The target was a GNAT family N-acetyltransferase from Xanthomonadaceae.

Target sequence: MSTLIQTERLHLRLMDPDRDAADMLALLNEPGFIRNIADRKVRTLAQARDYTAERVLGSYTLNGFGMYAIVRRSDGAWLGNAGLVRRAELPGPDIGYALRAEFEGQGYALEAARGVQHYARDVLGYPELFGIVAPHNDRSAALLRKLGMEARGTLHLPPPVDEQVLVFATPGAAMVPGSP

Starting minibinder: MVEEIKELIIEVAEENPEEGEEYLEDLREADSKTELYRVSLRIGEEQPELYAEYLRANPEFHKRRQ

In silico complex, binder last:
Amino acid sequence: MSTLIQTERLHLRLMDPDRDAADMLALLNEPGFIRNIADRKVRTLAQARDYTAERVLGSYTLNGFGMYAIVRRSDGAWLGNAGLVRRAELPGPDIGYALRAEFEGQGYALEAARGVQHYARDVLGYPELFGIVAPHNDRSAALLRKLGMEARGTLHLPPPVDEQVLVFATPGAAMVPGSP
Amino acid sequence: MVEEIKELIIEVAEENPEEGEEYLEDLREADSKTELYRVSLRIGEEQPELYAEYLRANPEFHKRRQ
């Protein structure tokens, strides 16, 4: 299917709600995903298909970008997702990523995120990006710093998350308005 | 359903009939958000030039390119 981004070990492609439903179901129910990102309350294959069609494909249609499937080039393994998110609370897109637990600790998240960063700059015209992380998630904060982002304060996300998060941005990005 | 986006995609397909005509029935018949998004994905995969025209017409995407 359409490959948007290629890196040394990975390619990132658009999701298909039917083809990717099983892998999305597994990812959304990873304990690390639920702990560090959110519980999307997706528990069945049909729910995963619907979630992918509504949230992921919806973002492609509405924003021209979204979350992409991360596929390892050597064996076709589905590692997780990475891409861009549009949030009303931020003045520009933010990078998102999540891996299945078995593929963590091998540099794949950083590799995928750099690919997204370059794609956003060169193809989509977003040279400046954001990132948000839970305050206790030191690993993700370190990754955003490796992407060249700087801490830019905090933001309160609305329900269902309803929590303060740390905000990162590339140097030169517009100021985050959420701190009056 | 996001009616404004559906109308925009239909308008772009109508304005580019060589690429777009085959999708018009499916676009008009889409009765849920997810059916619309599935047709949009199919357009992006099968007719990238038509999809590029839609993205150029979308105010969010156009504003970010300039």
């Amino acid at each position: 299917m359409s490959t948007l981004i290629q890196t040394e070990r990975l390619h990132l492609r658009l999701m298909d709600p039917d083809r990717d439903a099983a892998d999305m179901l597994a990812l959304l129910n990873e304990p690390g995903f639920i702990r560090n990102i959110a519980d999307r309350k997706v528990r069945t294959l049909a729910q995963a298909r619907d979630y992918t069609a509504e949230r992921v494909l919806g973002s492609y249609t509405l924003n021209g970008f979204g979350m992409y499937a991360i596929v390892r080039r050597s064996d076709g393994a589905w590692l997780g997702n990475a891409g861009l998110v549009r949030r009303a609370e931020l003045p520009g897109p933010d990078i998102g990523y999540a891996l299945r637990a078995e593929f963590e600790g091998q540099g794949y998240a950083l590799e995928a995120a750099r690919g997204v960063q370059h794609y956003a700059r060169d193809v989509l015209g977003y040279p400046e990006l954001f990132g948000i992380v839970a305050p206790h998630n030191d690993r993700s904060a370190a990754l955003l710093r490796k992407l060249g982002m700087e801490a830019r304060g905090t933001l309160h996300l609305p329900p269902p998350v309803d929590e303060q998060v740390l905000v990162f941005a590339t140097p030169g990005a517009a100021m985050v308005p959420g701190s009056p | 359903m996001v009616e404004e986006i559906k109308e925009l995609i239909i308008e772009v397909a109508e304005e580019n009939p060589e690429e777009g005509e085959e999708y018009l029935e499916d676009l008009r018949e889409a009765d849920s958000k997810t059916e619309l998004y599935r047709v949009s994905l199919r357009i992006g995969e099968e007719q990238p030039e038509l999809y590029a025209e839609y993205l150029r017409a979308n105010p969010e995407f156009h504003k970010r390119r300039q």

All structures and binding effects described here were computed, not measured.

The first mutant carried R64V, in the fourth helix near the binder's C-terminus, and its predicted effect was neutral. The arginine had rested against target Y126 while holding its positive charge close to that of target R86. Valine kept no stable contact with the target. Relief from charge repulsion may have been offset by lost packing, or neither may have mattered much. The starting sequence remained the working design.

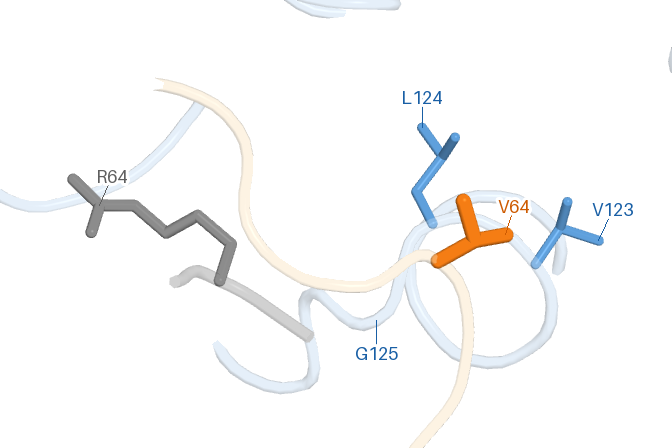
R64V near target V123, L124 and G125, with the old binder laid onto the new pose, the old side chain in gray, the new one in orange and target residues in blue. Only one of the repeated predictions is pictured each time, with dashes for its possible hydrogen bonds; the text goes by what most predictions agree on, which may be fewer bonds.

With S40A, in the third helix, the binder was predicted to bind about as well as before. Serine had both touched target T61 and formed a hydrogen bond with it. Alanine, which lacks the hydroxyl, kept only the packing, and farther away binder R64 lost contact with target Y126. The hydrogen bond appeared to be worth little, as often happens when water can satisfy the same groups in the unbound proteins. The mutation was not kept.

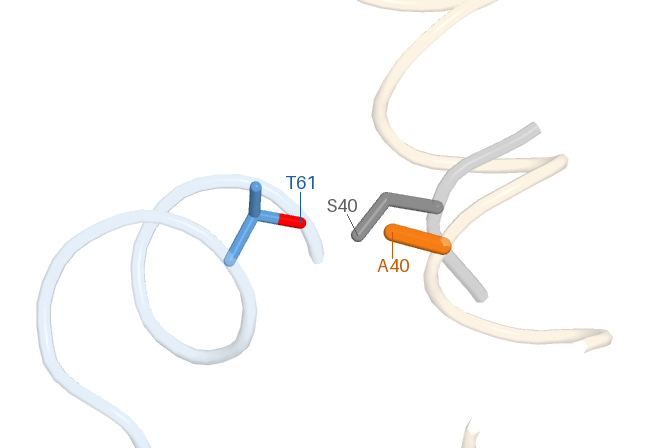
S40A beside target T61.

Y37H, also in the third helix, had a negative predicted effect. Tyrosine had lain along a target helix, covering E54, L57, G58 and T61, whereas the histidine mutant could not be placed reliably on the target. A glycine such as G58 leaves a hollow on a helix surface that a broad ring can fill, and the smaller, more polar histidine probably filled it less well. Tyrosine was retained.

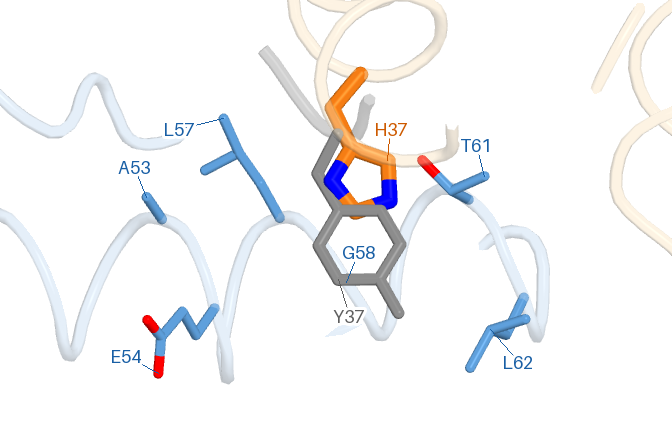
Y37H with target A53, E54, L57, G58, T61 and L62.

Farther along the third helix, E45Q left predicted binding essentially unchanged. Glutamate had packed against target M1, while glutamine, similar in size but uncharged, only grazed target M1, L14 and D16. This suggested that the negative charge was not essential in this pose. The working design stayed as it was.

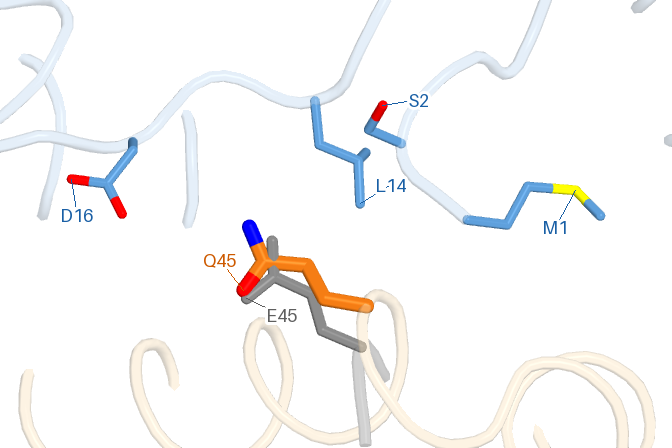
E45Q among target M1, S2, L14 and D16.

The predicted effect of I9M, in the first helix, was neutral. Both isoleucine and methionine made only glancing contact with target T61. One sizeable hydrophobic side chain could apparently stand in for another at this edge of the interface, but the exchange offered no advantage and was not adopted.

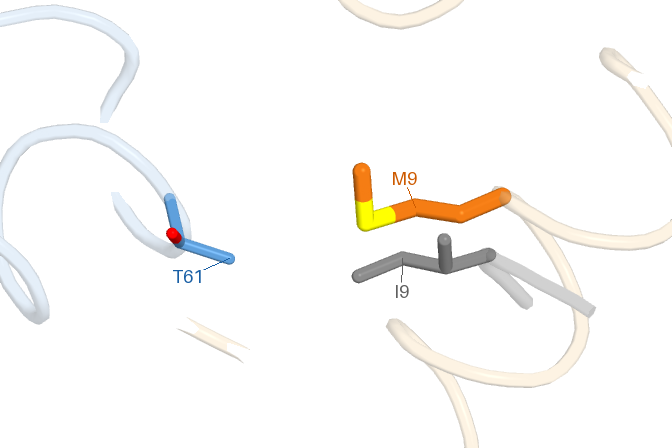
I9M near target T61.

The I43F mutant, altered in the third helix, was predicted to bind worse. Isoleucine had made no lasting contact with the target, and the mutant had no well-defined binding mode, so the contacts did not explain the result. One possibility was that the bulky ring disturbed the packing of the binder's own helices. Isoleucine stayed.

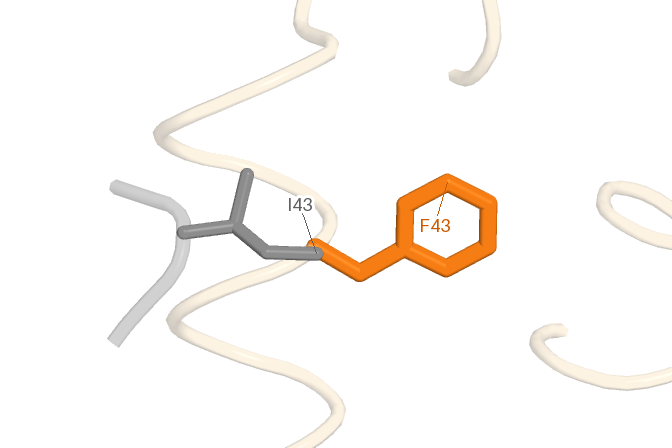
I43F, with no target residue close enough to be drawn.

For L41D, in the third helix, the predicted effect was negative. Leucine had sat against a hydrophobic patch formed by target L14 and L57. With aspartate, no dependable arrangement of the complex emerged. Burying a carboxylate against nonpolar side chains strips away its water without supplying a polar partner, and the nearby target D16 may have added repulsion. The mutation was discarded.

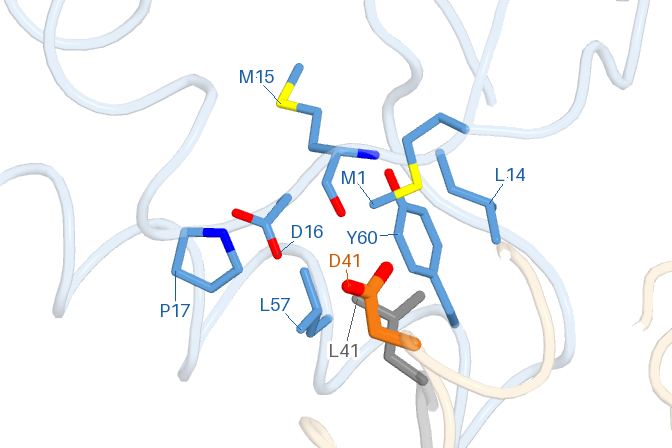
L41D with target M1, L14, M15, D16, P17, L57 and Y60.

R64G, at the end of the fourth helix, had a large positive predicted effect. Where arginine had leaned on target Y126 and crowded the like charge of R86, glycine only brushed target P91, G92 and Y126. The gains lay earlier in the helix: binder L55 now packed against target G64, and binder E60 and F61 formed backbone hydrogen bonds with target R86 and Y126, respectively.

Removing the charge could not be the whole explanation, because valine had done that without benefit. More plausibly, glycine's lack of a side chain and its backbone freedom let this end of the binder settle against the target in a way that the branched valine did not. The R64G mutant became the working design.

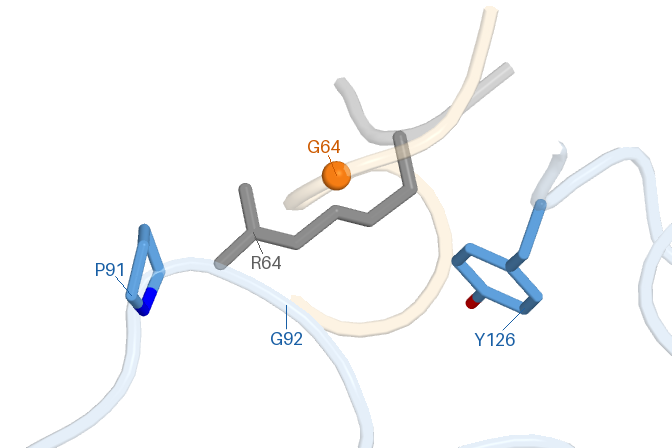
R64G near target P91, G92 and Y126, with the old binder laid onto the new pose.

On this background, the fourth-helix mutant E60A was predicted to bind much worse. The backbone hydrogen bond to target R86 disappeared, and alanine made only slight contact with target L62 and Y126. Packing was also lost between binder L41 and target Y60, and between binder F61 and target Y126. Alanine has the same backbone groups as glutamate, so the effect on the hydrogen bond was presumably indirect. The acidic side chain may have helped to position this segment near the positive R86. Glutamate was retained.

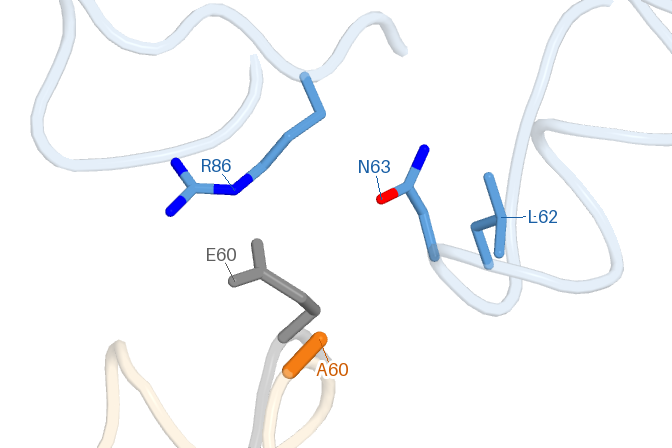
E60A with target L62, N63 and R86.

The next mutant carried L41F, in the third helix, and was predicted to bind better. In the working design, leucine had contacted target M1, L14, L57 and Y60, and phenylalanine kept all but M1. Elsewhere, binder R65 gained packing against target G125, while binder L55 lost its packing with target G64 and binder F61 with target Y126. The benefit may therefore have come from a better fit, with the larger ring covering the hydrophobic patch more fully. That reading also agreed with the poor result for aspartate. The working design became L41F/R64G.

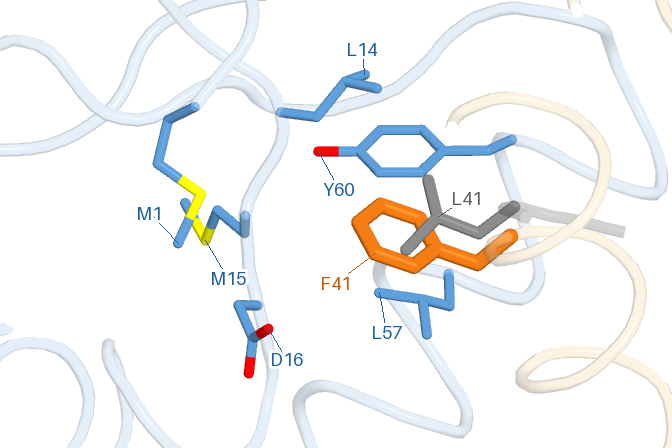
L41F among target M1, L14, M15, D16, L57 and Y60.

In the first helix, I5E had a strongly negative predicted effect. Isoleucine had made a nonpolar contact with target L62, and after the mutation the binder's position on the target was uncertain. A charged side chain is a poor partner for leucine, and it may also have weakened the packing of the first helix within the binder. The mutation was not carried forward.

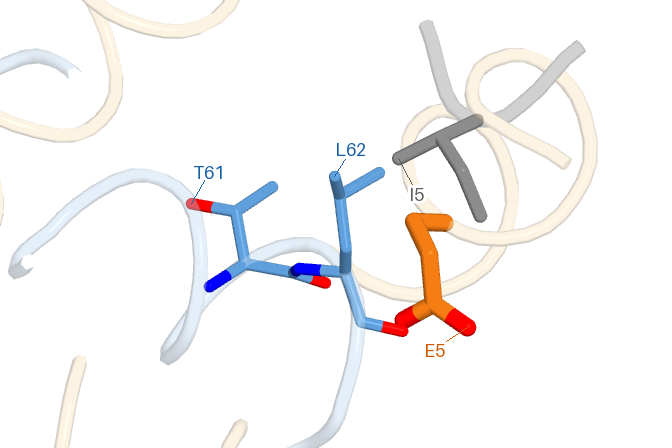
I5E beside target T61 and L62.

The third-helix mutant Y37N was predicted to bind worse. Tyrosine had spanned target E54, L57, G58, T61 and L62. Asparagine still touched target L57, and it formed hydrogen bonds to T61 and to the backbone of A53 and E54. However, binder K33 lost its salt bridge to target E54, and binder T34 no longer rested on target A53 and E54. Taken with the histidine result, this suggested that the site needed tyrosine's broad surface and that new hydrogen bonds could not make up for it. Tyrosine again stayed.

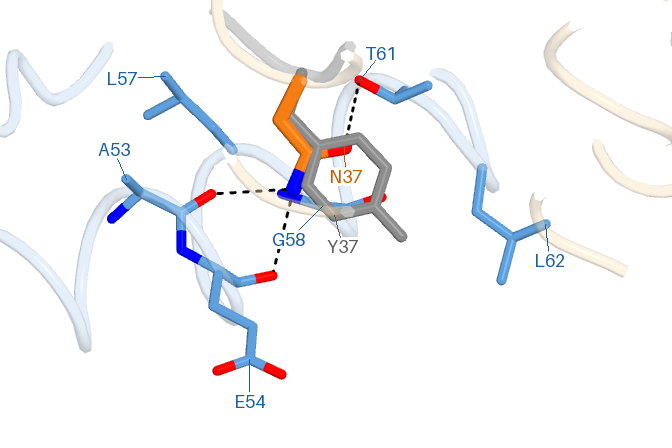
Y37N with target A53, E54, L57, G58, T61 and L62.

I9S, in the first helix, gave a binder predicted to bind much worse. Isoleucine's faint contact with target T61 vanished, and binder K33 gained packing against target E54, changes too modest to explain the result. Since methionine had been tolerated, position 9 probably needed hydrophobic bulk to support the binder's own fold, which a small polar serine could not supply. The working design was unchanged.

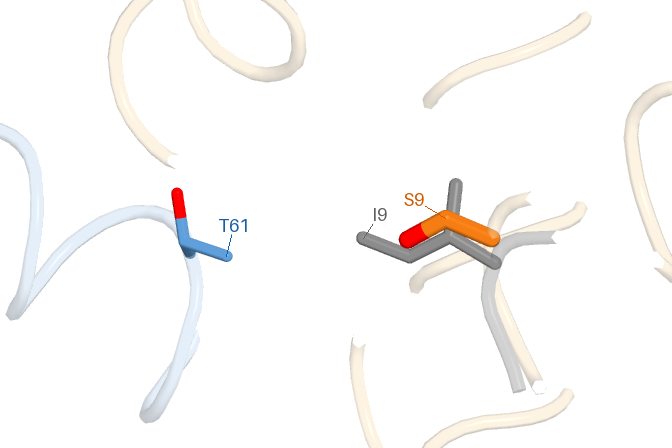
I9S near target T61.

The predicted effect of K33G, early in the third helix, was strongly negative. Lysine's salt bridge to target E54 gave way to a marginal contact. Binder T34 traded its packing on target A53 and E54 for a hydrogen bond to E54, and binder F41 lost target Y60 while gaining D16. Loss of the charge pair was a likely cause, but glycine also destabilizes helices, and this mutant could not separate the two effects. Lysine was kept.

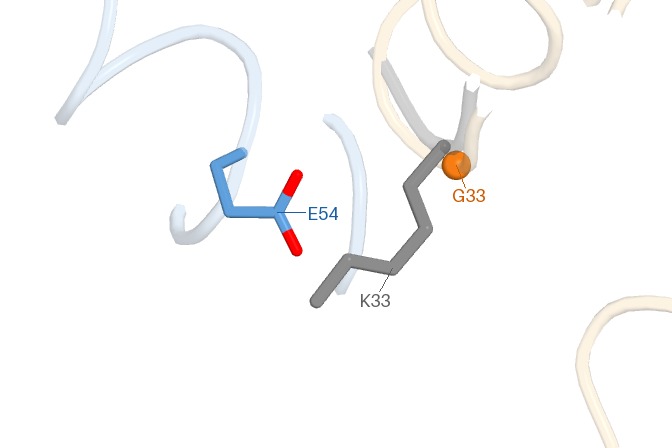
K33G beside target E54.

With P59F, in the fourth helix, the binder was predicted to bind much better. Proline had made no consistent contact with the target, whereas phenylalanine lay against the target loop at G125 and Y126. The pose also shifted. Binder I5 and L36 gained packing against target T61, and binder F41 against target D16. In exchange, binder T34 left target A53, and target Y60 lost both its packing with binder F41 and its backbone hydrogen bond with binder Y51.

An exposed glycine next to a tyrosine offers a good surface for an aromatic ring, which probably gave the binder a further anchor. Removing proline's backbone constraint may also have contributed. The mutation was kept.

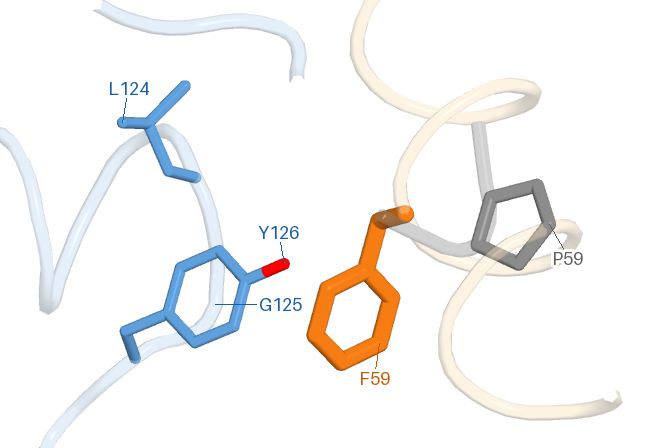
P59F near target L124, G125 and Y126, with the old binder laid onto the new pose.

The best design overall was L41F/P59F/R64G. It was predicted to bind much better than the starting binder, and its interface was modelled with confidence.

Final sequence: MVEEIKELIIEVAEENPEEGEEYLEDLREADSKTELYRVSFRIGEEQPELYAEYLRANFEFHKGRQ

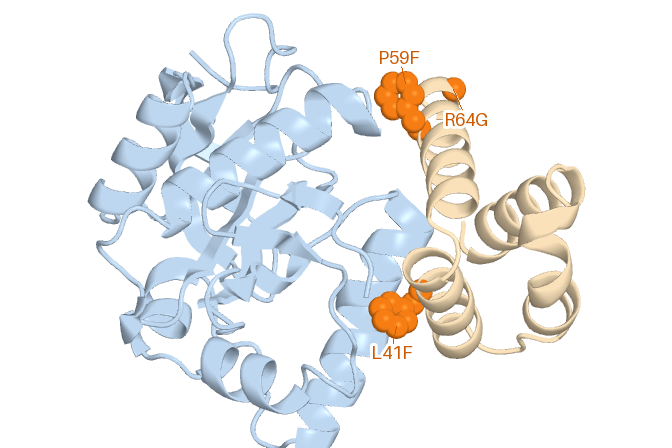
The whole final complex, with the target in pale blue, the binder in pale orange and the side chains that differ from the start as orange spheres.

Against this target, the predictions favored a binder anchored by aromatic side chains: Y37 along the target helix from E54 to L62, F41 on the patch at target L14 and L57, and F59 against target G125 and Y126. They also favored a hydrophobic residue at binder position 5 facing target L62, lysine at 33 opposite target E54, glycine at 64, and glutamate over alanine at 60, although E60 was not among the final contacts. In the final model, binder R38 and E45 paired with target D18 and R19, respectively, and binder Y54, N58 and H62 formed hydrogen bonds to the target backbone between T61 and G64, but the value of these interactions was not isolated.

The predictions were indifferent to alanine at binder position 40, glutamine at 45 and methionine at 9, at least in the starting design. They disfavored acidic residues at the hydrophobic positions 5 and 41, smaller polar replacements for Y37, and glycine at 33. They also disfavored serine at 9 and phenylalanine at 43, positions that had little or no contact with the target but probably helped to hold the binding helices in place.